Editing a nanobody against an EthD family reductase

A phenylalanine on a helix of the target, an EthD family reductase, offered a broad nonpolar ring for a binder to cover. Around it lay small helical residues, glutamates, a loop arginine and a hydrophobic stretch of strand.

Target sequence: MIVVSVSYPNDPATRFDEAYYLQTHIPMVKQRWSGMGLQSVQVLRGLGTPDGGPAPMRITALLAWDSTEALGRAVEAHGAEIFGDIPNFTDGRPVMQVSEPAG

Starting nanobody sequence: QVQLVESGGGSVQAGGSLRLSCAASGNISSLNIMGWFRQGPGKEREGVASISIKSGSTYYTDSVKGRFTISQDNAKNTIYLQMNSLKPEDTAMYFCAGITFSLGGRHPGNPDIYWGRGTQVTVSS

This is the structural model for those sequences.
Amino acid sequence: MIVVSVSYPNDPATRFDEAYYLQTHIPMVKQRWSGMGLQSVQVLRGLGTPDGGPAPMRITALLAWDSTEALGRAVEAHGAEIFGDIPNFTDGRPVMQVSEPAG
Amino acid sequence: QVQLVESGGGSVQAGGSLRLSCAASGNISSLNIMGWFRQGPGKEREGVASISIKSGSTYYTDSVKGRFTISQDNAKNTIYLQMNSLKPEDTAMYFCAGITFSLGGRHPGNPDIYWGRGTQVTVSS
Repeated sequence: MIVVSVSYPNDPATRFDEAYYLQTHIPMVKQRWSGMGLQSVQVLRGLGTPDGGPAPMRITALLAWDSTEALGRAVEAHGAEIFGDIPNFTDGRPVMQVSEPAG
Repeated sequence: QVQLVESGGGSVQAGGSLRLSCAASGNISSLNIMGWFRQGPGKEREGVASISIKSGSTYYTDSVKGRFTISQDNAKNTIYLQMNSLKPEDTAMYFCAGITFSLGGRHPGNPDIYWGRGTQVTVSS
């Protein structure tokens, strides 16, 4: 199992349409990649730092995959559609990372 | 690490055609998806067309489907956008973008998104 994290910085200079993201983009991701080794999608809304400061990331999505091979095949098949949808909810640049469970 | 350079923008009358090019250079071995995006006056940036480099699969936004064609020349590490039957609504700054990632080895590489500087397309009525 591997996890892809996709975080959107809480940058006031950028737009983020959370309603579109939750109601259109994430459902499209699930529909296209379900059955291709996508195990789960969890979307986290940033609330702040423990000391009461503003959240560094406004939204973080966690996508669990069977393997990096499954992720690769899924991106080849539908990555163009998913990538092409990003401007519909944000002009910001996501921070993306591929990780594996380590504890 | 990846540089994307657009060219081919300009001014045309409605009904005309233009061909945009985007050349990729640098560490491009993990470049998996490339695409065209645009931002019109007073509008948000929107996706126009994209292509999976390995499979050749394409995507088009509805407003350009049937009029625009994305293609690639792998020998030149270049994608193209052939824009036919242009409309004033197609007036925008057009940006090339790409996603890199590595899926091999003991430590998969983290993906990243790269953007070009853009090329202006203006369509007069």

Residues are numbered sequentially along each chain, without an antibody numbering scheme. All structures and effects on binding were computed, and none was measured.

In the starting model, the binder's CDR3 loop covered that ring, target Phe83, with Ile99 and Ile113. Its Phe101 rested on target Val75, and its Asp112 formed a salt bridge with target Arg93. In CDR2, Ser52 hydrogen-bonded to target Glu76.

Trial 1, Ser55Arg/Ile113Pro, ranked lower than the start. In CDR2, Arg55 lay against target Glu76, which the serine had only grazed. Pro113 gained a backbone hydrogen bond to target Arg93 and contact with target Met96, but left Phe83. These gains apparently did not repay the cost of the pair.

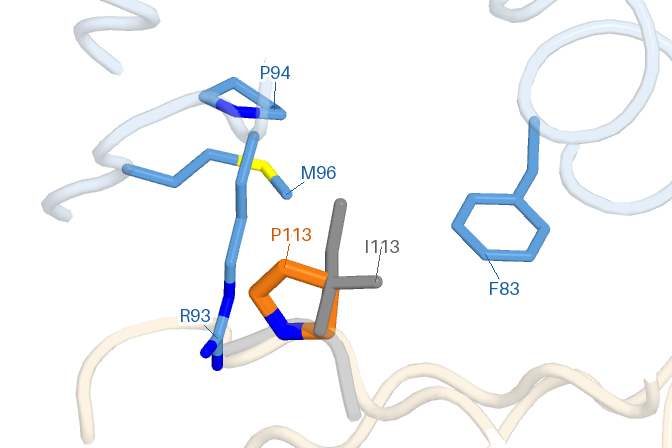
Ile113Pro near target Phe83, Arg93 and Met96, with the old side chain gray, the new one orange and target residues blue. Dashes in these pictures mark polar contacts in a single prediction; the text goes by what most predictions agree on, which may be fewer bonds.

Trial 2, Ser52Ile/Ser55Glu, had a negative predicted effect. No reliable pose emerged, but isoleucine cannot make serine's side-chain hydrogen bond to target Glu76, and a glutamate nearby might have repelled that residue.

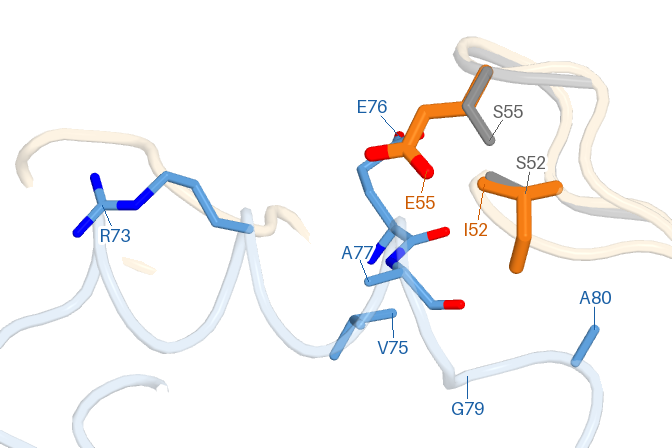
Ser52Ile/Ser55Glu laid onto the earlier pose, near target Val75, Glu76 and Ala77.

In trial 3, Ile33Tyr/Lys54His/Tyr59His made predicted binding much weaker. Ile33 in CDR1 had fitted against target Val75, Gly79 and Ala80, while in CDR2 Lys54 had brushed target Glu76 and Tyr59 had covered target Glu81. The variant could not be placed with confidence, though tyrosine may have been too large so close to the helix.

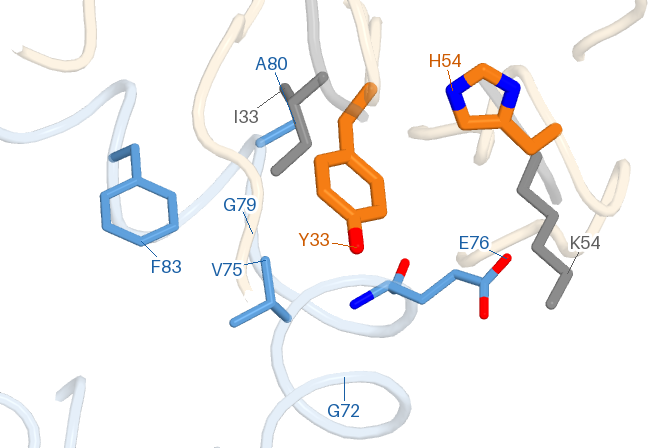
Ile33Tyr/Lys54His near target Val75, Glu76, Gly79 and Ala80.

Trial 4, Pro108Leu/Ile113Trp, left the ranking about the same. In CDR3, Leu108 kept proline's contact with target Val98 and added Met96. Trp113 exchanged target Phe83 for Ile86, Arg93 and Pro94, while binder Ile33 lost target Val75. Gains and losses may have cancelled.

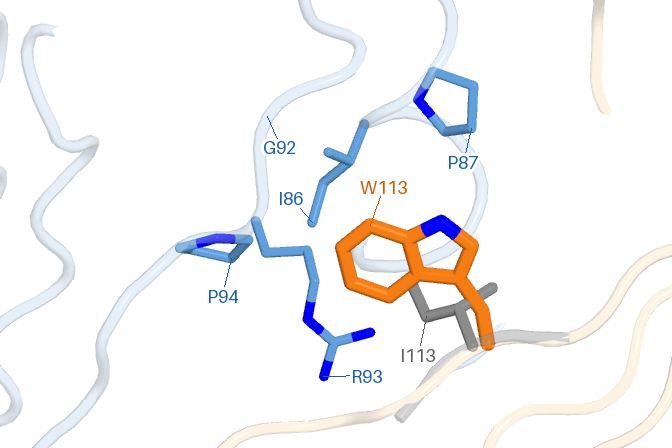
Ile113Trp near target Ile86, Arg93 and Pro94, with the old binder laid onto the new pose.

For Phe101Val/Gly109Ala in trial 5, the predicted effect was neutral. Valine still reached target Val75, suggesting that this contact did not require a ring. Binder position 109 had no lasting contact before or after.

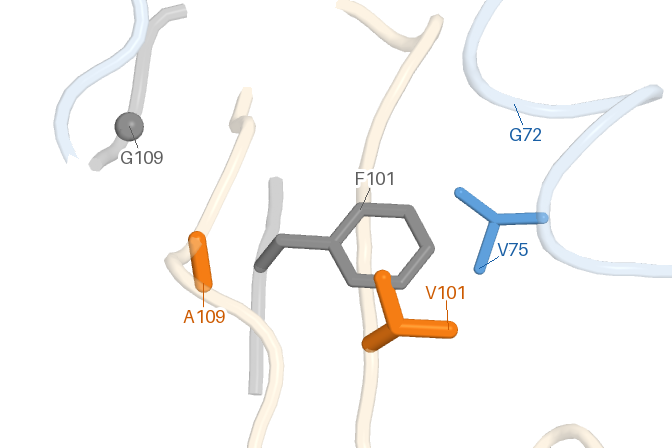
Phe101Val/Gly109Ala with target Gly72 and Val75.

Trial 6, Phe101Tyr/Pro111Asp, was predicted to destabilize the complex. The original residues had rested on target Val75 and Met96, respectively. The new pose was uncertain, but a carboxylate would plausibly have suited the nonpolar methionine less well than proline did.

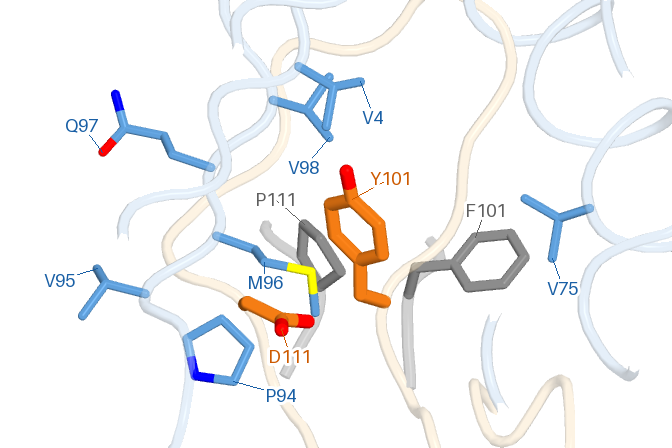
Phe101Tyr/Pro111Asp laid onto the earlier pose, near target Val75, Met96 and Val98.

Trial 7, Ser50Tyr/Phe101Leu/Gly109Tyr, ranked far lower and gave no dependable pose. Ser50 in CDR2 had just reached target Ala80, Phe101 had met target Val75, and Gly109 had lacked a steady partner. Replacing two small residues with tyrosines may have crowded the interface.

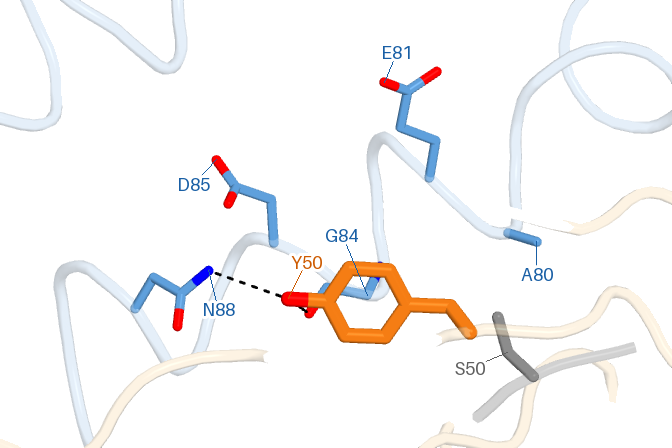
Ser50Tyr near target Ala80, Glu81 and Gly84.

Trial 8, Asn32Thr/Pro108Ser/Ile113Ser, left predicted binding essentially unchanged. Thr32 in CDR1 newly skimmed target Val75 and Glu76. Ser108 let go of target Val98, and Ser113 traded target Phe83 for a backbone hydrogen bond to Arg93. New contacts elsewhere, including binder Arg45 against target Pro87, may have compensated.

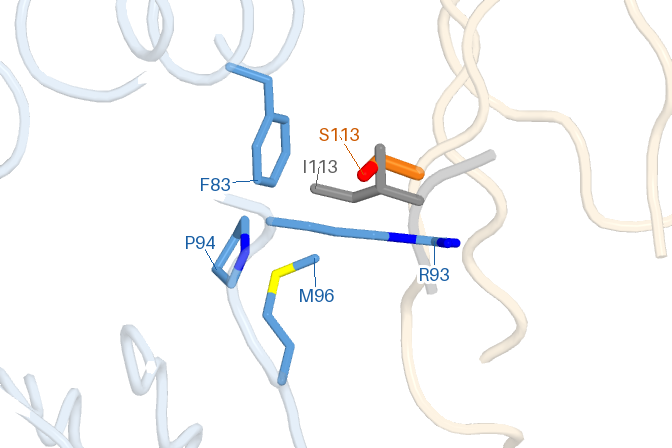
Ile113Ser near target Phe83, Arg93 and Pro94.

In trial 9, Ser50Asn/Ile99Leu had a large positive predicted effect. Where serine had scarcely met target Ala80, Asn50 lay against it and hydrogen-bonded to its backbone. Leu99 stayed on target Phe83, and binder Ser52 and Ser55 gained hydrogen bonds to the backbone of target Glu76. Alanine's small side chain leaves the helix backbone accessible to an amide, and leucine's different branching may have improved the fit, but neither edit was tested alone. This became the best design so far.

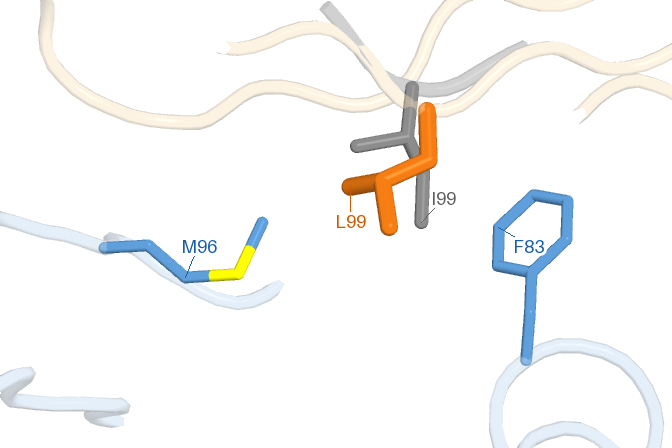
Ile99Leu near target Phe83 and Met96.

Trial 10 added Ser52Asn/Leu99Ile/Asn110Ser to that design, and predicted binding was much weaker. Ser52 had bonded to target Glu76, Leu99 had covered target Phe83, and Asn110 in CDR3 had touched target Gln97 and bonded to the backbone of Val98. Without a trustworthy pose, the loss could not be traced to any one site.

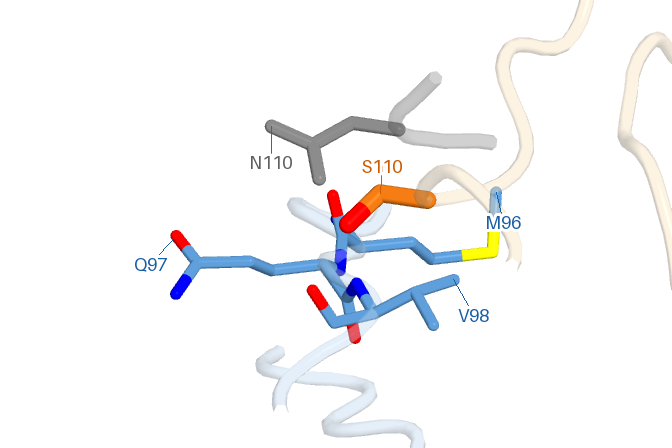
Asn110Ser laid onto the earlier pose, near target Met96, Gln97 and Val98.

Trial 11, Phe101Tyr/Asp112His, was predicted to destabilize the complex greatly. Tyr101 remained on target Val75, but His112 gave up the salt bridge to target Arg93 and only grazed Met96. Binder Ser52 also lost target Glu76. The missing charge pair was a likely cause, although Tyr101, present in trial 6 too, could have contributed.

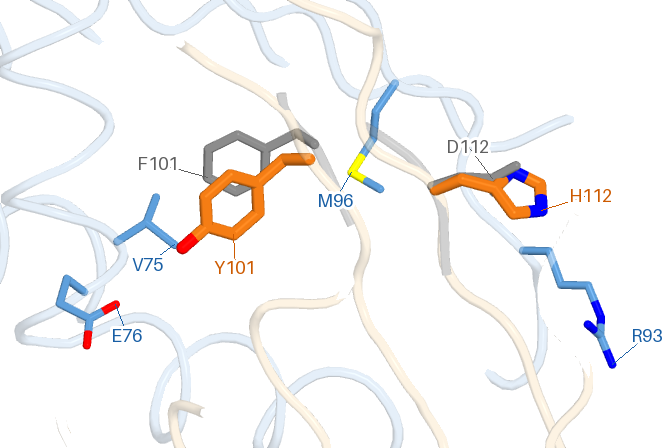
Phe101Tyr/Asp112His near target Val75, Arg93 and Met96.

Trial 12, Ser55Gly/Phe101Leu/Pro108Arg, ranked higher. Ser55 had bonded to the backbone of target Glu76, whereas Gly55 bonded to that residue through its own backbone, perhaps helped by glycine's flexibility. Leu101 kept the nonpolar contact with target Val75. Arg108 lost proline's contact with target Val98, and binder Asn110 lost its hydrogen bond there, so the contacts did not fully explain the gain. All three edits were carried forward.

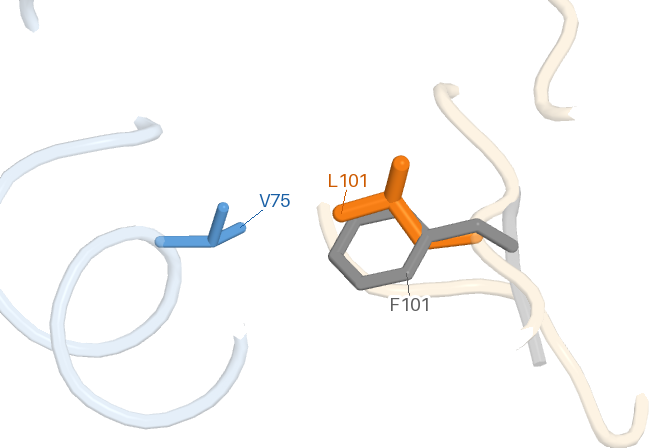
Phe101Leu beside target Val75.

With Leu99Val/Leu103Ile in trial 13, the predicted effect was strongly negative. Val99 still touched target Phe83, while position 103 in CDR3 shifted from target Leu71 and Gly72 to Thr68 and Leu71. Binder Asn110 and Pro111 lost contacts with target Gln97 and Val98, respectively. Both new side chains branch next to the backbone, which may have distorted the loop.

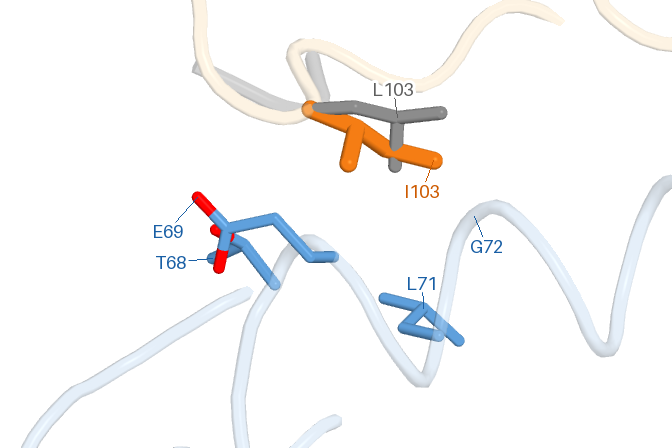
Leu103Ile near target Thr68, Leu71 and Gly72.

Trial 14, Ser57Ile/Gly104Thr, was predicted to stabilize the complex. Ile57 in CDR2, like the serine, only skimmed target Glu76, Ala77 and Ala80, and Thr104 in CDR3 lost glycine's faint contact with target Thr68. The benefit may have been indirect: binder Ser52 gained a hydrogen bond to target Glu76 and binder Leu103 reached target Thr68, although framework Glu44 approached the like-charged target Asp91. The variant became the best design so far.

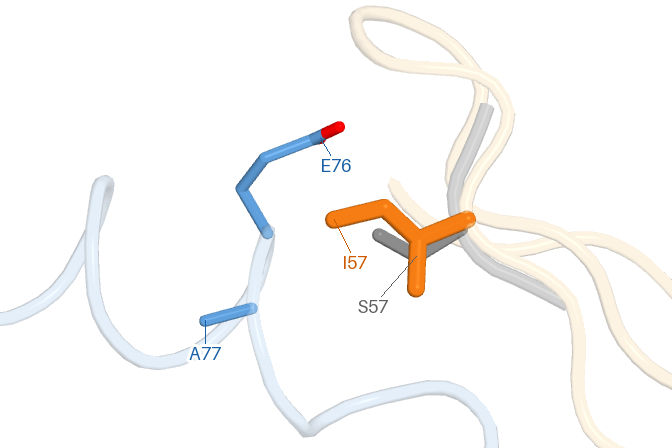
Ser57Ile near target Glu76 and Ala77.

In trial 15, Ser52His/Gly55Tyr/Leu99Phe ranked far lower. Ser52 and Gly55 had hydrogen-bonded to target Glu76, and Leu99 had lain on target Phe83. The pose was unresolved, but rings probably needed more room than these positions allowed.

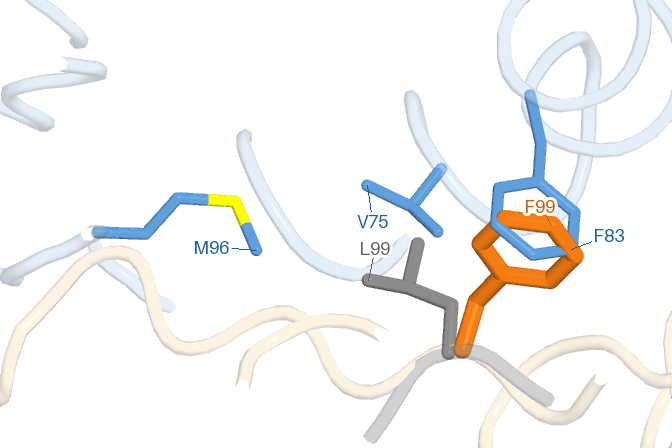
Leu99Phe laid onto the earlier pose, near target Val75, Phe83 and Met96.

Trial 16, Asn50Arg/Ile51Pro, gave much weaker predicted binding and no reliable pose. Asn50 had bonded to the backbone of target Ala80, which binder Ile51 had lightly touched. Arginine may have been too long to keep that bond, and proline may have disrupted the strand leading into the CDR2 turn.

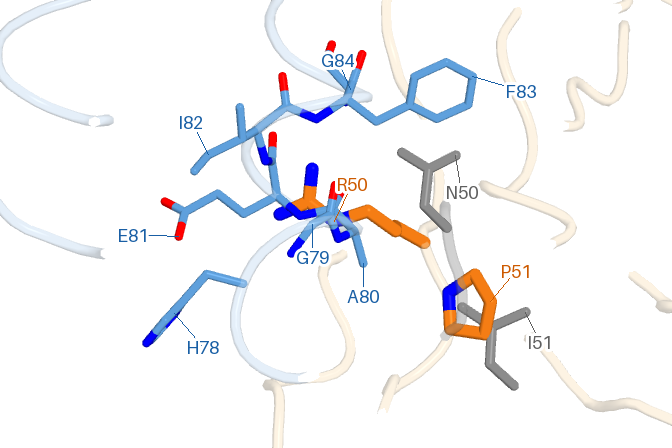
Asn50Arg/Ile51Pro laid onto the earlier pose, near target Ala80, Glu81 and Phe83.

The best design overall came from trial 14 and ranked far higher than the start. It carried Ser50Asn/Ser55Gly/Ser57Ile/Ile99Leu/Phe101Leu/Gly104Thr/Pro108Arg, and its interface was predicted with confidence.

Final nanobody sequence: QVQLVESGGGSVQAGGSLRLSCAASGNISSLNIMGWFRQGPGKEREGVANISIKGGITYYTDSVKGRFTISQDNAKNTIYLQMNSLKPEDTAMYFCAGLTLSLTGRHRGNPDIYWGRGTQVTVSS

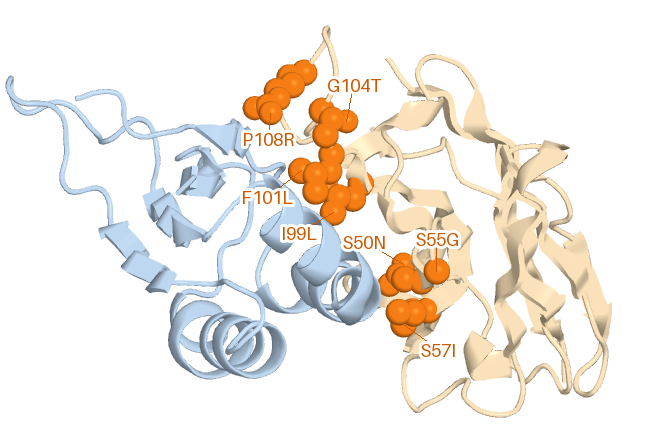
The whole final complex, with the target pale blue, the binder pale orange and side chains that differ from the start as orange spheres.

The predictions favored a nonpolar enclosure for target Phe83, built from binder Ile33, Phe37, Ala97, Leu99 and Ile113. Binder leucines at 101 and 103 extended it over target Val75, Leu71 and Thr68, and binder Pro111 covered the target strand from Met96 to Val98. The favored polar contacts were an amide at binder position 50 for the backbone of target Ala80, small residues at 52 and 55 for target Glu76, and a carboxylate at 112 for target Arg93. Framework Glu44 also paired with target Arg15 in the final model.

Binder positions 108 and 113 tolerated several side chains, and 101 accepted aliphatic ones. The predictions disfavored combinations that put bulky residues at 33, 50, 52 or 55, replaced Leu99 with a beta-branched or aromatic residue, placed a negative charge at 111, or removed the one at 112.